# Mutations in a nanobody against a Lokiarchaeota rubrerythrin family protein

The target is a rubrerythrin family protein from a Candidatus Lokiarchaeota archaeon.

Target sequence: MSVVIENLKEALNGESNAKRKYELYAEKAMEENHPEIAHLFKAVSFAESIHIKNHTRALSLLIDSEANLDEFVHVDEVALREKIGDTVSNLEDAIEGETYETKQMYKQFEKNAKSLGNEVAELSFSLARDAEEVHADLFSTYSKHLTKGKSIAKRKIYVCKICGNVEFEEPPENCPVCDHSKTFFEEIDTPN

Starting nanobody, numbered sequentially along the chain: EVQLVESGGGLVQPGGSLRLSCTTSTSISTFNIIGWYRQAPGKQRELVASITSSGRLNYADSMKGRFTISRDNARNTVFLEMNNLTTEDTAVYYCNAKYLSPGFTVTNYWGQGTQVTVSS

Here is the predicted structure of the unmutated complex.
């Protein structure tokens, strides 16, 4: 079994857990009257679904069949809910996770795919890696505002459907991560 | 049609330096990854260095500290600065660009290559 298959399965499990975790963090942020932070969590959760889509396609091509995520992705809802803290601590957790993904996990997975000539997986990991760096920066900015008691501006949030990059207010003509047209940005509705 | 044109190869003594250039016929930022591969006689082609559309750099472990990749978006050019060259660096150096379509299809573009020869 190729190490790239193992890397894709590990990434899919991690992204699926992160997606659900950020949905729960958004709920907690709303309960704590932090709607702008909840909005960011919702947007990044959507971005994780883009990474899941890309990794699933890369895996399906590599195994020459439709990947069945139920066989290796395990999202433990009870365990996730038990670990939810206050919004300050949830932001810190999100920063740590996105930073690990950018600096360690995806760096290694991209290297493996490149050395083995699996270009679809290489690009799937590369795009996720660059998008996760943006996510970490945004979470860090919001965390600093929250901990210093500064208000967080209400903003439109857009996510690139190709790579998962996050932009505020007006997406640029081309995505700075993947360079695709601004028409691939989707606006993420504020949470209820 | 996308075209990649390399230049800057040649003969150099051990310890010397070269700068390779790759000019693209389209905007260089269009490519998700652009960079340099090399192939020595009798060996498989290997990555040297690459840069993503976002500007993130990647180096093969054996090239770190001696080679530097950079790009100039205004001139649609990617550069490879090669320092402290040894005979093991003798190879044909190829520019490569990877484009990922919205439909998740990868297209590779290759230049014709430029010869680098390190010999005393």
């Amino acid at each position: 079994m190729s190490v790239v298959i193992e890397n894709l399965k590990e990434a899919l499990n991690g992204e699926s857990n992160a997606k659900r975790k950020y949905e729960l963090y958004a709920e907690k942020a709303m309960e704590e009257n932090h709607p702008e932070i909840a909005h960011l969590f919702k947007a990044v959760s959507f971005a994780e679904s883009i990474h899941i889509k890309n990794h699933t396609r890369a895996l399906s091509l590599l195994i020459d069949s439709e990947a069945n995520l139920d066989e290796f992705v395990h999202v433990d809802e009870v365990a996730l809910r038990e670990k939810i803290g206050d919004t300050v601590s949830n932001l810190e957790d999100a920063i740590e996770g996105e930073t690990y993904e950018t600096k360690q996990m995806y760096k290694q997975f991209e290297k493996n795919a490149k050395s083995l000539g699996n270009e679809v997986a290489e690009l799937s990991f590369s795009l996720a890696r660059d998008a996760e760096e943006v996510h970490a920066d945004l979470f860090s900015t919001y965390s600093k505002h929250l901990t210093k008691g500064k208000s967080i501006a209400k903003r439109k949030i857009y996510v690139c459907k190709i790579c998962g990059n996050v932009e505020f207010e007006e997406p640029p003509e081309n995505c700075p991560v993947c360079d695709h047209s601004k028409t691939f940005f989707e606006e993420i509705d504020t949470p209820n | 049609e996308v075209q990649l044109v390399e230049s800057g190869g040649g003969l150099v003594q051990p310890g010397g330096s070269l700068r390779l250039s790759c000019t693209t016929s389209t905007s260089i930022s269009t490519f998700n990854i652009i960079g340099w591969y090399r192939q020595a006689p009798g060996k498989q082609r290997e990555l040297v260095a690459s840069i993503t559309s976002s500007g993130r750099l990647n180096y093969a472990d054996s090239m770190k500290g001696r080679f530097t990749i950079s790009r100039d978006n205004a001139r649609n050019t990617v550069f490879l600065e090669m320092n402290n060259l040894t005979t093991e660096d003798t190879a044909v150096y190829y520019c490569n660009a990877k484009y990922l379509s919205p439909g998740f299809t990868v297209t590779n573009y290759w230049g014709q290559g430029t010869q680098v020869t390190v010999s005393s």

All structures and binding outcomes below are computed predictions rather than measurements.

Mutant 1. The binder takes leucine in place of Phe104, a CDR3 residue that lies against the target's helical residues Asn54, Arg57, Val120 and Ser124. After this mutation, the binder is predicted to hold on to the target more loosely than the running best, here the starting design, does. The mutant yields no reliable pose, so its contacts are unknown. Leucine probably cannot cover this patch as a broad aromatic ring does, and Phe104 stays.

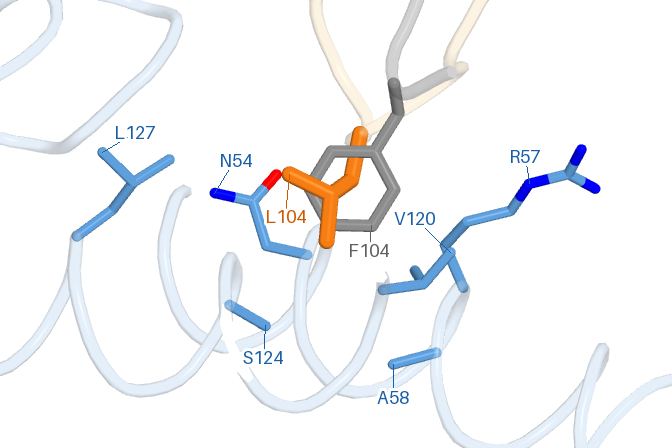
Leucine in place of Phe104, near target Asn54, Arg57, Val120 and Ser124, with the old side chain gray, the new one orange and target residues blue. Dashes in these pictures mark polar contacts in a single prediction; some don't hold up in repeat predictions, and the text doesn't count them.

Mutant 2. This mutant has glutamate in place of Gly103, a CDR3 residue that only grazes the target's Arg57. Versus the running best, it is predicted to bind better. The glutamate also just brushes Arg57, so the contacts do not explain the gain. Longer-range attraction to the arginine or a less flexible loop might contribute. Glu103 is carried forward.

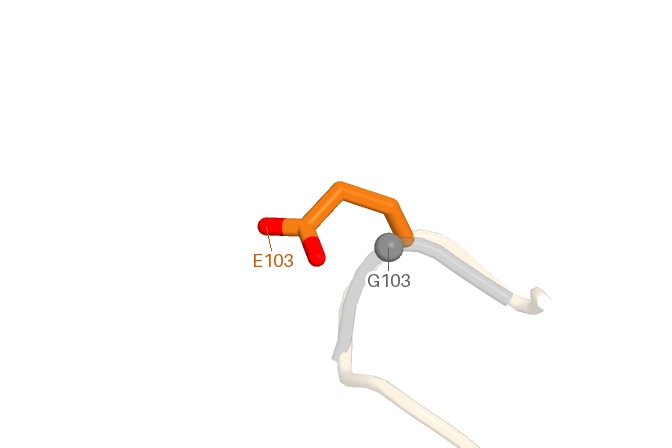
Glutamate in place of Gly103, with no target residue near enough to be drawn.

Mutant 3. The mutation is leucine in place of Tyr99, which rests in CDR3 against His180 of a target loop. The modelled complex is likely no different in strength from that with the running best. Leucine makes no lasting contact with the target, and the binder's Lys98 loses a salt bridge to target Glu119. Neither contact appears to contribute much, and Tyr99 is retained.

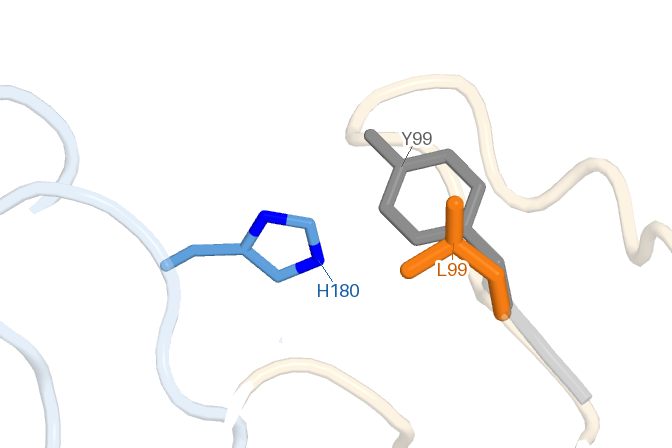
Leucine in place of Tyr99, beside target His180.

Mutant 4. CDR3 receives serine in place of Asn108, which hydrogen bonds to the target's Glu119. Relative to the running best, this is predicted to make the nanobody a far better binder. Serine keeps the hydrogen bond, the binder's Asn32 gains packing on target Leu123, and the bridge from binder Lys98 to Glu119 disappears. A shorter hydrogen bond donor may let the binder settle more closely on the helix, although these modest changes hardly account for so large a gain. Ser108 joins the running best.

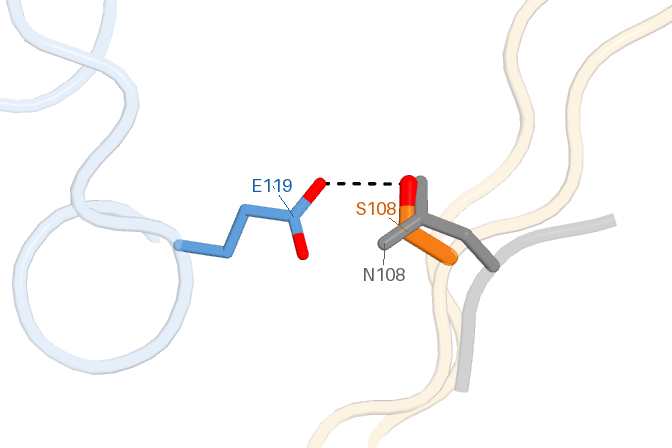
Serine in place of Asn108, beside target Glu119.

Mutant 5. Here CDR3 has tryptophan in place of Lys98, whose side chain lies along the target's Glu119, Glu122 and Leu123. After this mutation, the binder is expected to hold on far more loosely than the running best does. No dependable pose emerges. A slender, positively charged chain suits a spot flanked by glutamates, whereas a rigid indole removes the charge and probably crowds the helix. Lys98 stays.

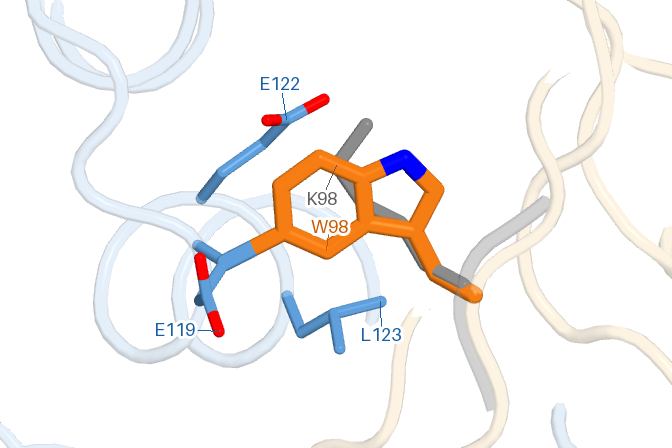
Tryptophan in place of Lys98, with target Glu119, Glu122 and Leu123.

Mutant 6. This mutant carries methionine in place of Ser54, a CDR2 residue hydrogen bonded to the target's Asp130. Versus the running best, it is predicted to bind about equally well. Methionine packs against target Asp130, Pro176 and Val177. Elsewhere in the binder, Thr52 takes over the bond to Asp130, Arg56 bonds to the backbone of target Ser126, and Lys98 regains its bridge to Glu119, while Ser53 loses its bond to the target's Val177 backbone. The gains and losses seem to cancel, and Ser54 is kept.

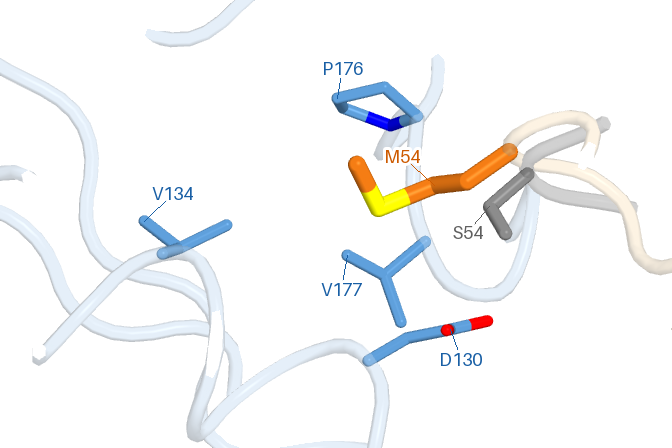
Methionine in place of Ser54, with target Asp130, Val134, Pro176 and Val177.

Mutant 7. The mutation is aspartate in place of Asn58, a CDR2 residue with no persistent target contact. The modelled complex is likely tighter than with the running best. Aspartate forms a salt bridge with the target's Arg129, and the binder's Arg56 adds a hydrogen bond to the backbone of target Ser126. The new carboxylate also sits near the like-charged target Glu110, but the attraction apparently outweighs the repulsion. It may also ease the close approach of the positive charges on Arg56 and Arg129. Asp58 is carried forward.

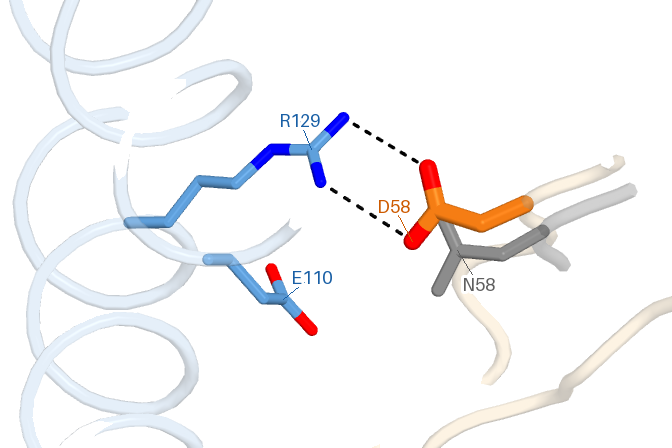
Aspartate in place of Asn58, with target Glu110 and Arg129.

Mutant 8. CDR1 takes isoleucine in place of Thr30, which has only glancing contact with the target's Asp179. Relative to the running best, this gives an equivalent binder in the prediction. Isoleucine is just as marginal a contact, though the backbone of binder Phe104 picks up a hydrogen bond to target Arg57. Position 30 probably lies too far out for a nonpolar side chain to help. Thr30 remains.

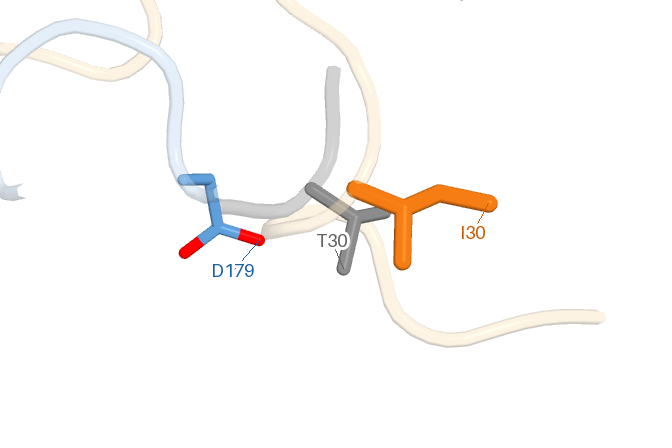
Isoleucine in place of Thr30, near target Asp179.

Mutant 9. This mutant has tryptophan in place of Arg56. The CDR2 arginine forms salt bridges with the target's Glu110 and Asp130, hydrogen bonds to the side chain and backbone of Ser126, and lies against Arg129 despite their shared charge. After the mutation, the binder is predicted to hold on far more loosely than the running best does. Tryptophan keeps only the packing on Arg129. The binder's Asp58 switches its salt bridge from Arg129 to target Lys114, binder Lys98 loses a bridge to Glu122, and binder Phe104 gains contact with target Ala58. Packing evidently cannot replace the guanidinium group's polar network, so Arg56 stays.

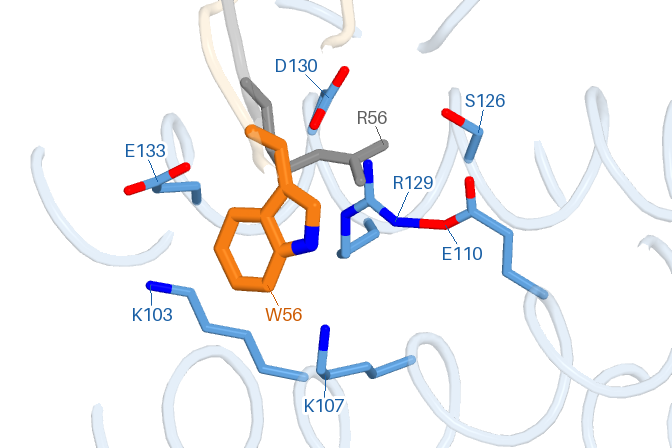
Tryptophan in place of Arg56, among target residues including Glu110, Ser126, Arg129 and Asp130.

Mutant 10. Two mutations come together: leucine in place of Asn32 and histidine in place of Arg56. In CDR1, Asn32 touches target Leu123 and hydrogen bonds to the Cys178 backbone, while Arg56 links target Glu110, Ser126 and Asp130. Versus the running best, the pair is predicted to bind far worse. Leucine packs on target Leu123, Leu127 and Cys178 but gives up the hydrogen bond. Histidine lies against target Arg129 and hydrogen bonds to Asp130 and Glu133, forming no salt bridge. The binder's Asp58 and Asp61 lose their bridges to Arg129 and Lys111, though its Lys98 regains one to Glu119. Losing the arginine is a plausible cause given mutant 9, but the two effects cannot be separated. Neither mutation is kept.

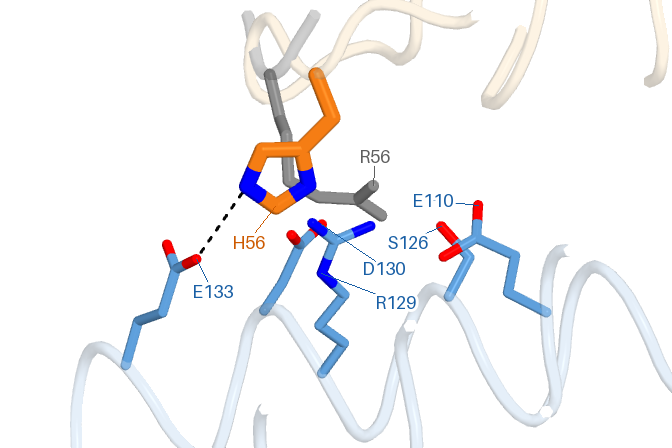
Histidine in place of Arg56, with target Glu110, Ser126, Arg129, Asp130 and Glu133.

Mutant 11. The mutation is proline in place of Arg56, the CDR2 partner of target Glu110, Ser126, Arg129 and Asp130. The modelled complex is likely far looser than with the running best. Proline has no stable target contact, and the binder shifts position. Its Thr52 and Ser53 now meet target Asp179, while its Asn32 leaves Leu123 and Cys178 and its Ile33 leaves Glu122. Proline may distort the loop, but all the replacements at position 56 lack a long, positively charged side chain, which suggests that Arg56 anchors the binder. It is retained.

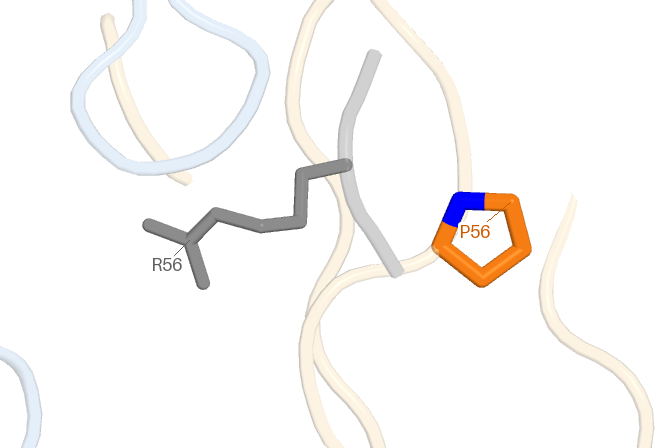
Proline in place of Arg56, with the old binder laid onto the new pose and no target residue within drawing range.

Mutant 12. This mutant combines arginine in place of Ser29 with valine in place of Leu100. Ser29 in CDR1 skims the target's Asp179, while Leu100 in CDR3 packs on target Leu123 and Leu127 and hydrogen bonds through its backbone to His180. Relative to the running best, the pair is predicted to make a better binder. Arginine forms a salt bridge with Asp179. Valine keeps the Leu123 and His180 contacts but no longer reaches Leu127. The binder's Phe104 gains packing on Leu123 and trades its packing on target Arg57 for a backbone hydrogen bond, and binder Thr105 also bonds to Arg57. The new charge pair, a resettled CDR3 or both could be responsible. Both mutations are carried forward.

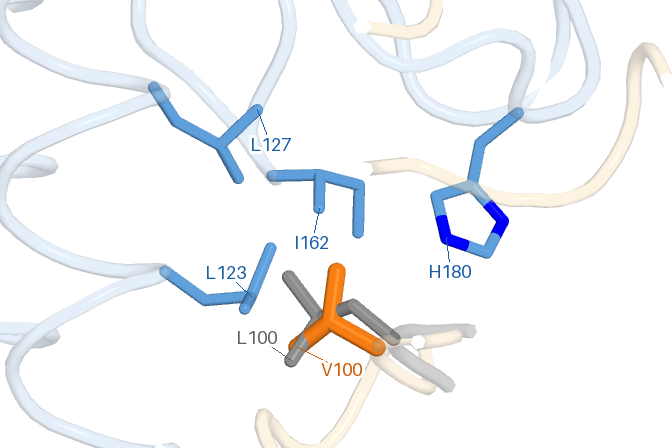
Valine in place of Leu100, with target Leu123, Leu127, Ile162 and His180.

Mutant 13. CDR2 receives arginine in place of Ser53, which hydrogen bonds to the backbone of the target's Val177. After this mutation, the binder is expected to hold on more loosely than the running best does. Arginine bonds to the target's Pro176 backbone instead, packs on Pro176 and Asp179, and forms a salt bridge with Asp179, which the binder's Arg29 lets go. The small serine probably fits this loop better than a long side chain does, despite the added contacts. Ser53 stays.

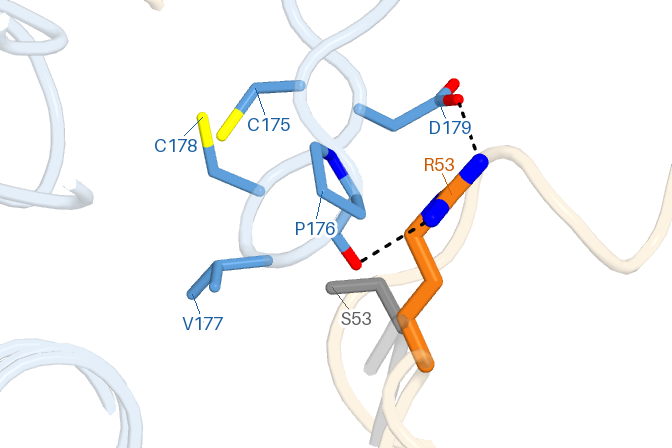
Arginine in place of Ser53, along the target loop from Cys175 to Asp179.

Mutant 14. This mutant pairs isoleucine in place of Thr30, on the fringe of target Asp179, with arginine in place of Ser53, the partner of the target's Val177 backbone. Versus the running best, it is predicted to bind worse. Isoleucine still only grazes Asp179. Arginine again packs on Pro176 and bridges to Asp179, and it bonds to the backbones of target Cys175 and Pro176. The result resembles mutant 13, which points to the arginine. Because the binder's Arg29 keeps its salt bridge this time, added bulk or the lost Val177 bond is a likelier cause than competition for Asp179. Neither mutation is adopted.

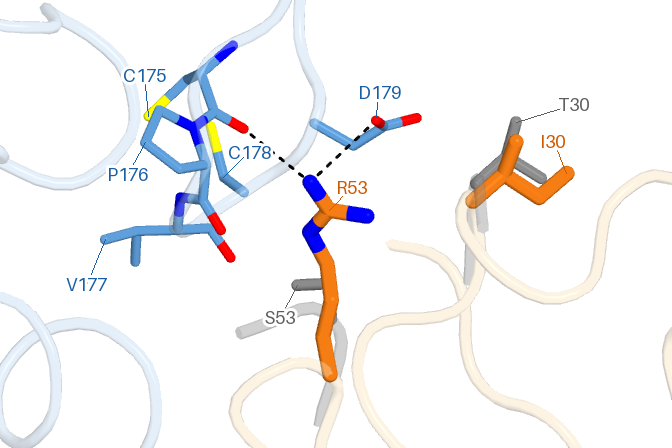
Arginine in place of Ser53 in the mutant that also has isoleucine in place of Thr30, with target Cys175 to Asp179.

Mutant 15. The mutation is arginine in place of Tyr99, the CDR3 residue leaning on the target's His180. The modelled complex is likely about as tight as with the running best. Like leucine before it, arginine finds no consistent partner on the target. Such different side chains faring alike suggests that this position adds little. Tyr99 remains.

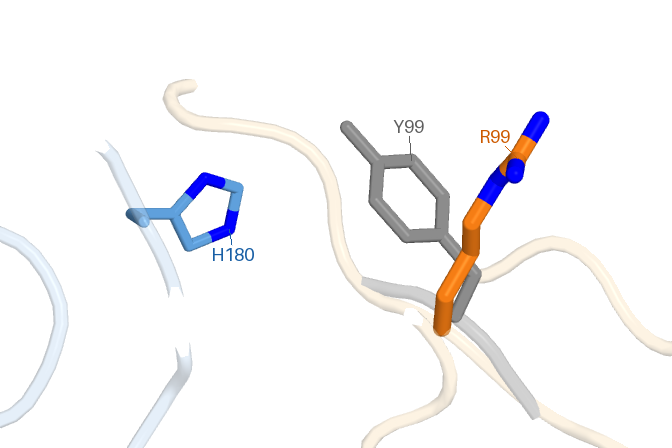
Arginine in place of Tyr99, beside target His180.

Mutant 16. The binder again takes isoleucine in place of Thr30, which lightly touches target Asp179, this time as a lone mutation next to Arg29. Relative to the running best, the mutant is predicted to be an equivalent binder. Isoleucine makes the same faint contact, again suggesting a peripheral position, and Thr30 is kept.

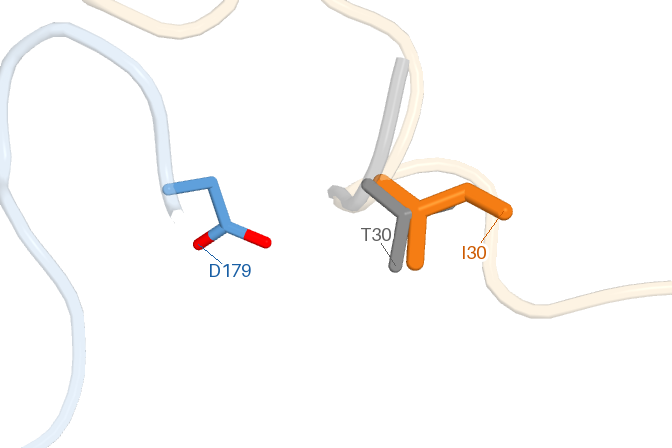
Isoleucine in place of Thr30, near target Asp179.

The best design overall is mutant 12, which differs from the start by Arg29, Asp58, Val100, Glu103 and Ser108. It has a confidently modelled interface and is predicted to bind far better than the starting nanobody.

Final sequence: EVQLVESGGGLVQPGGSLRLSCTTSTSIRTFNIIGWYRQAPGKQRELVASITSSGRLDYADSMKGRFTISRDNARNTVFLEMNNLTTEDTAVYYCNAKYVSPEFTVTSYWGQGTQVTVSS

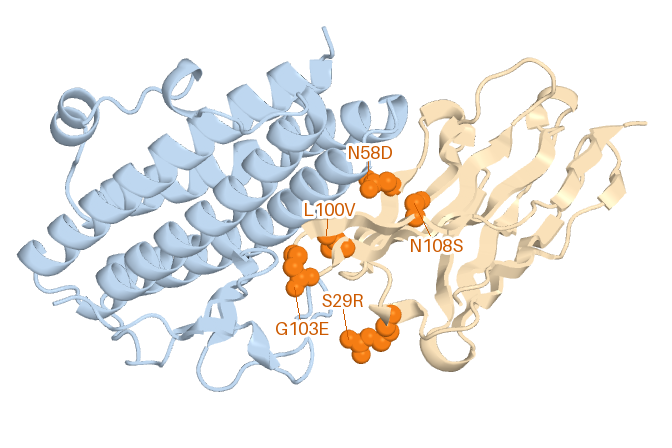
The whole final complex, with the target pale blue, the binder pale orange and the side chains that differ from the start as orange spheres.

Against this target, the predictions favor a binder that combines a nonpolar core with well-placed charges. The core covers the target's Val120, Leu123 and Leu127, using an aromatic ring at binder position 104 and aliphatic side chains at 33, 100 and 106. The target's acidic helix residues favor long, positive partners: arginine at 56 for Glu110 and Asp130, and lysine at 98 beside Glu119 and Glu122. Serine at 108, bonded to Glu119, is strongly preferred to asparagine.

Along the target's Pro176 to His180 loop, the favored binder has backbone-directed hydrogen bonds from Ser53 and Asn32 and a salt bridge from Arg29 to Asp179, though the benefit of Arg29 is seen only together with Val100. Acidic residues are favored at binder positions 58 and 103, near target Arg129 and Arg57, even though neither forms a salt bridge in the final model. Binder positions 30, 54 and 99 tolerate the substitutions tried without gaining from them. The predictions argue against replacing Arg56, putting a bulky ring at 98, shrinking Phe104 to leucine, or putting arginine at 53, even where the replacement brings new contacts.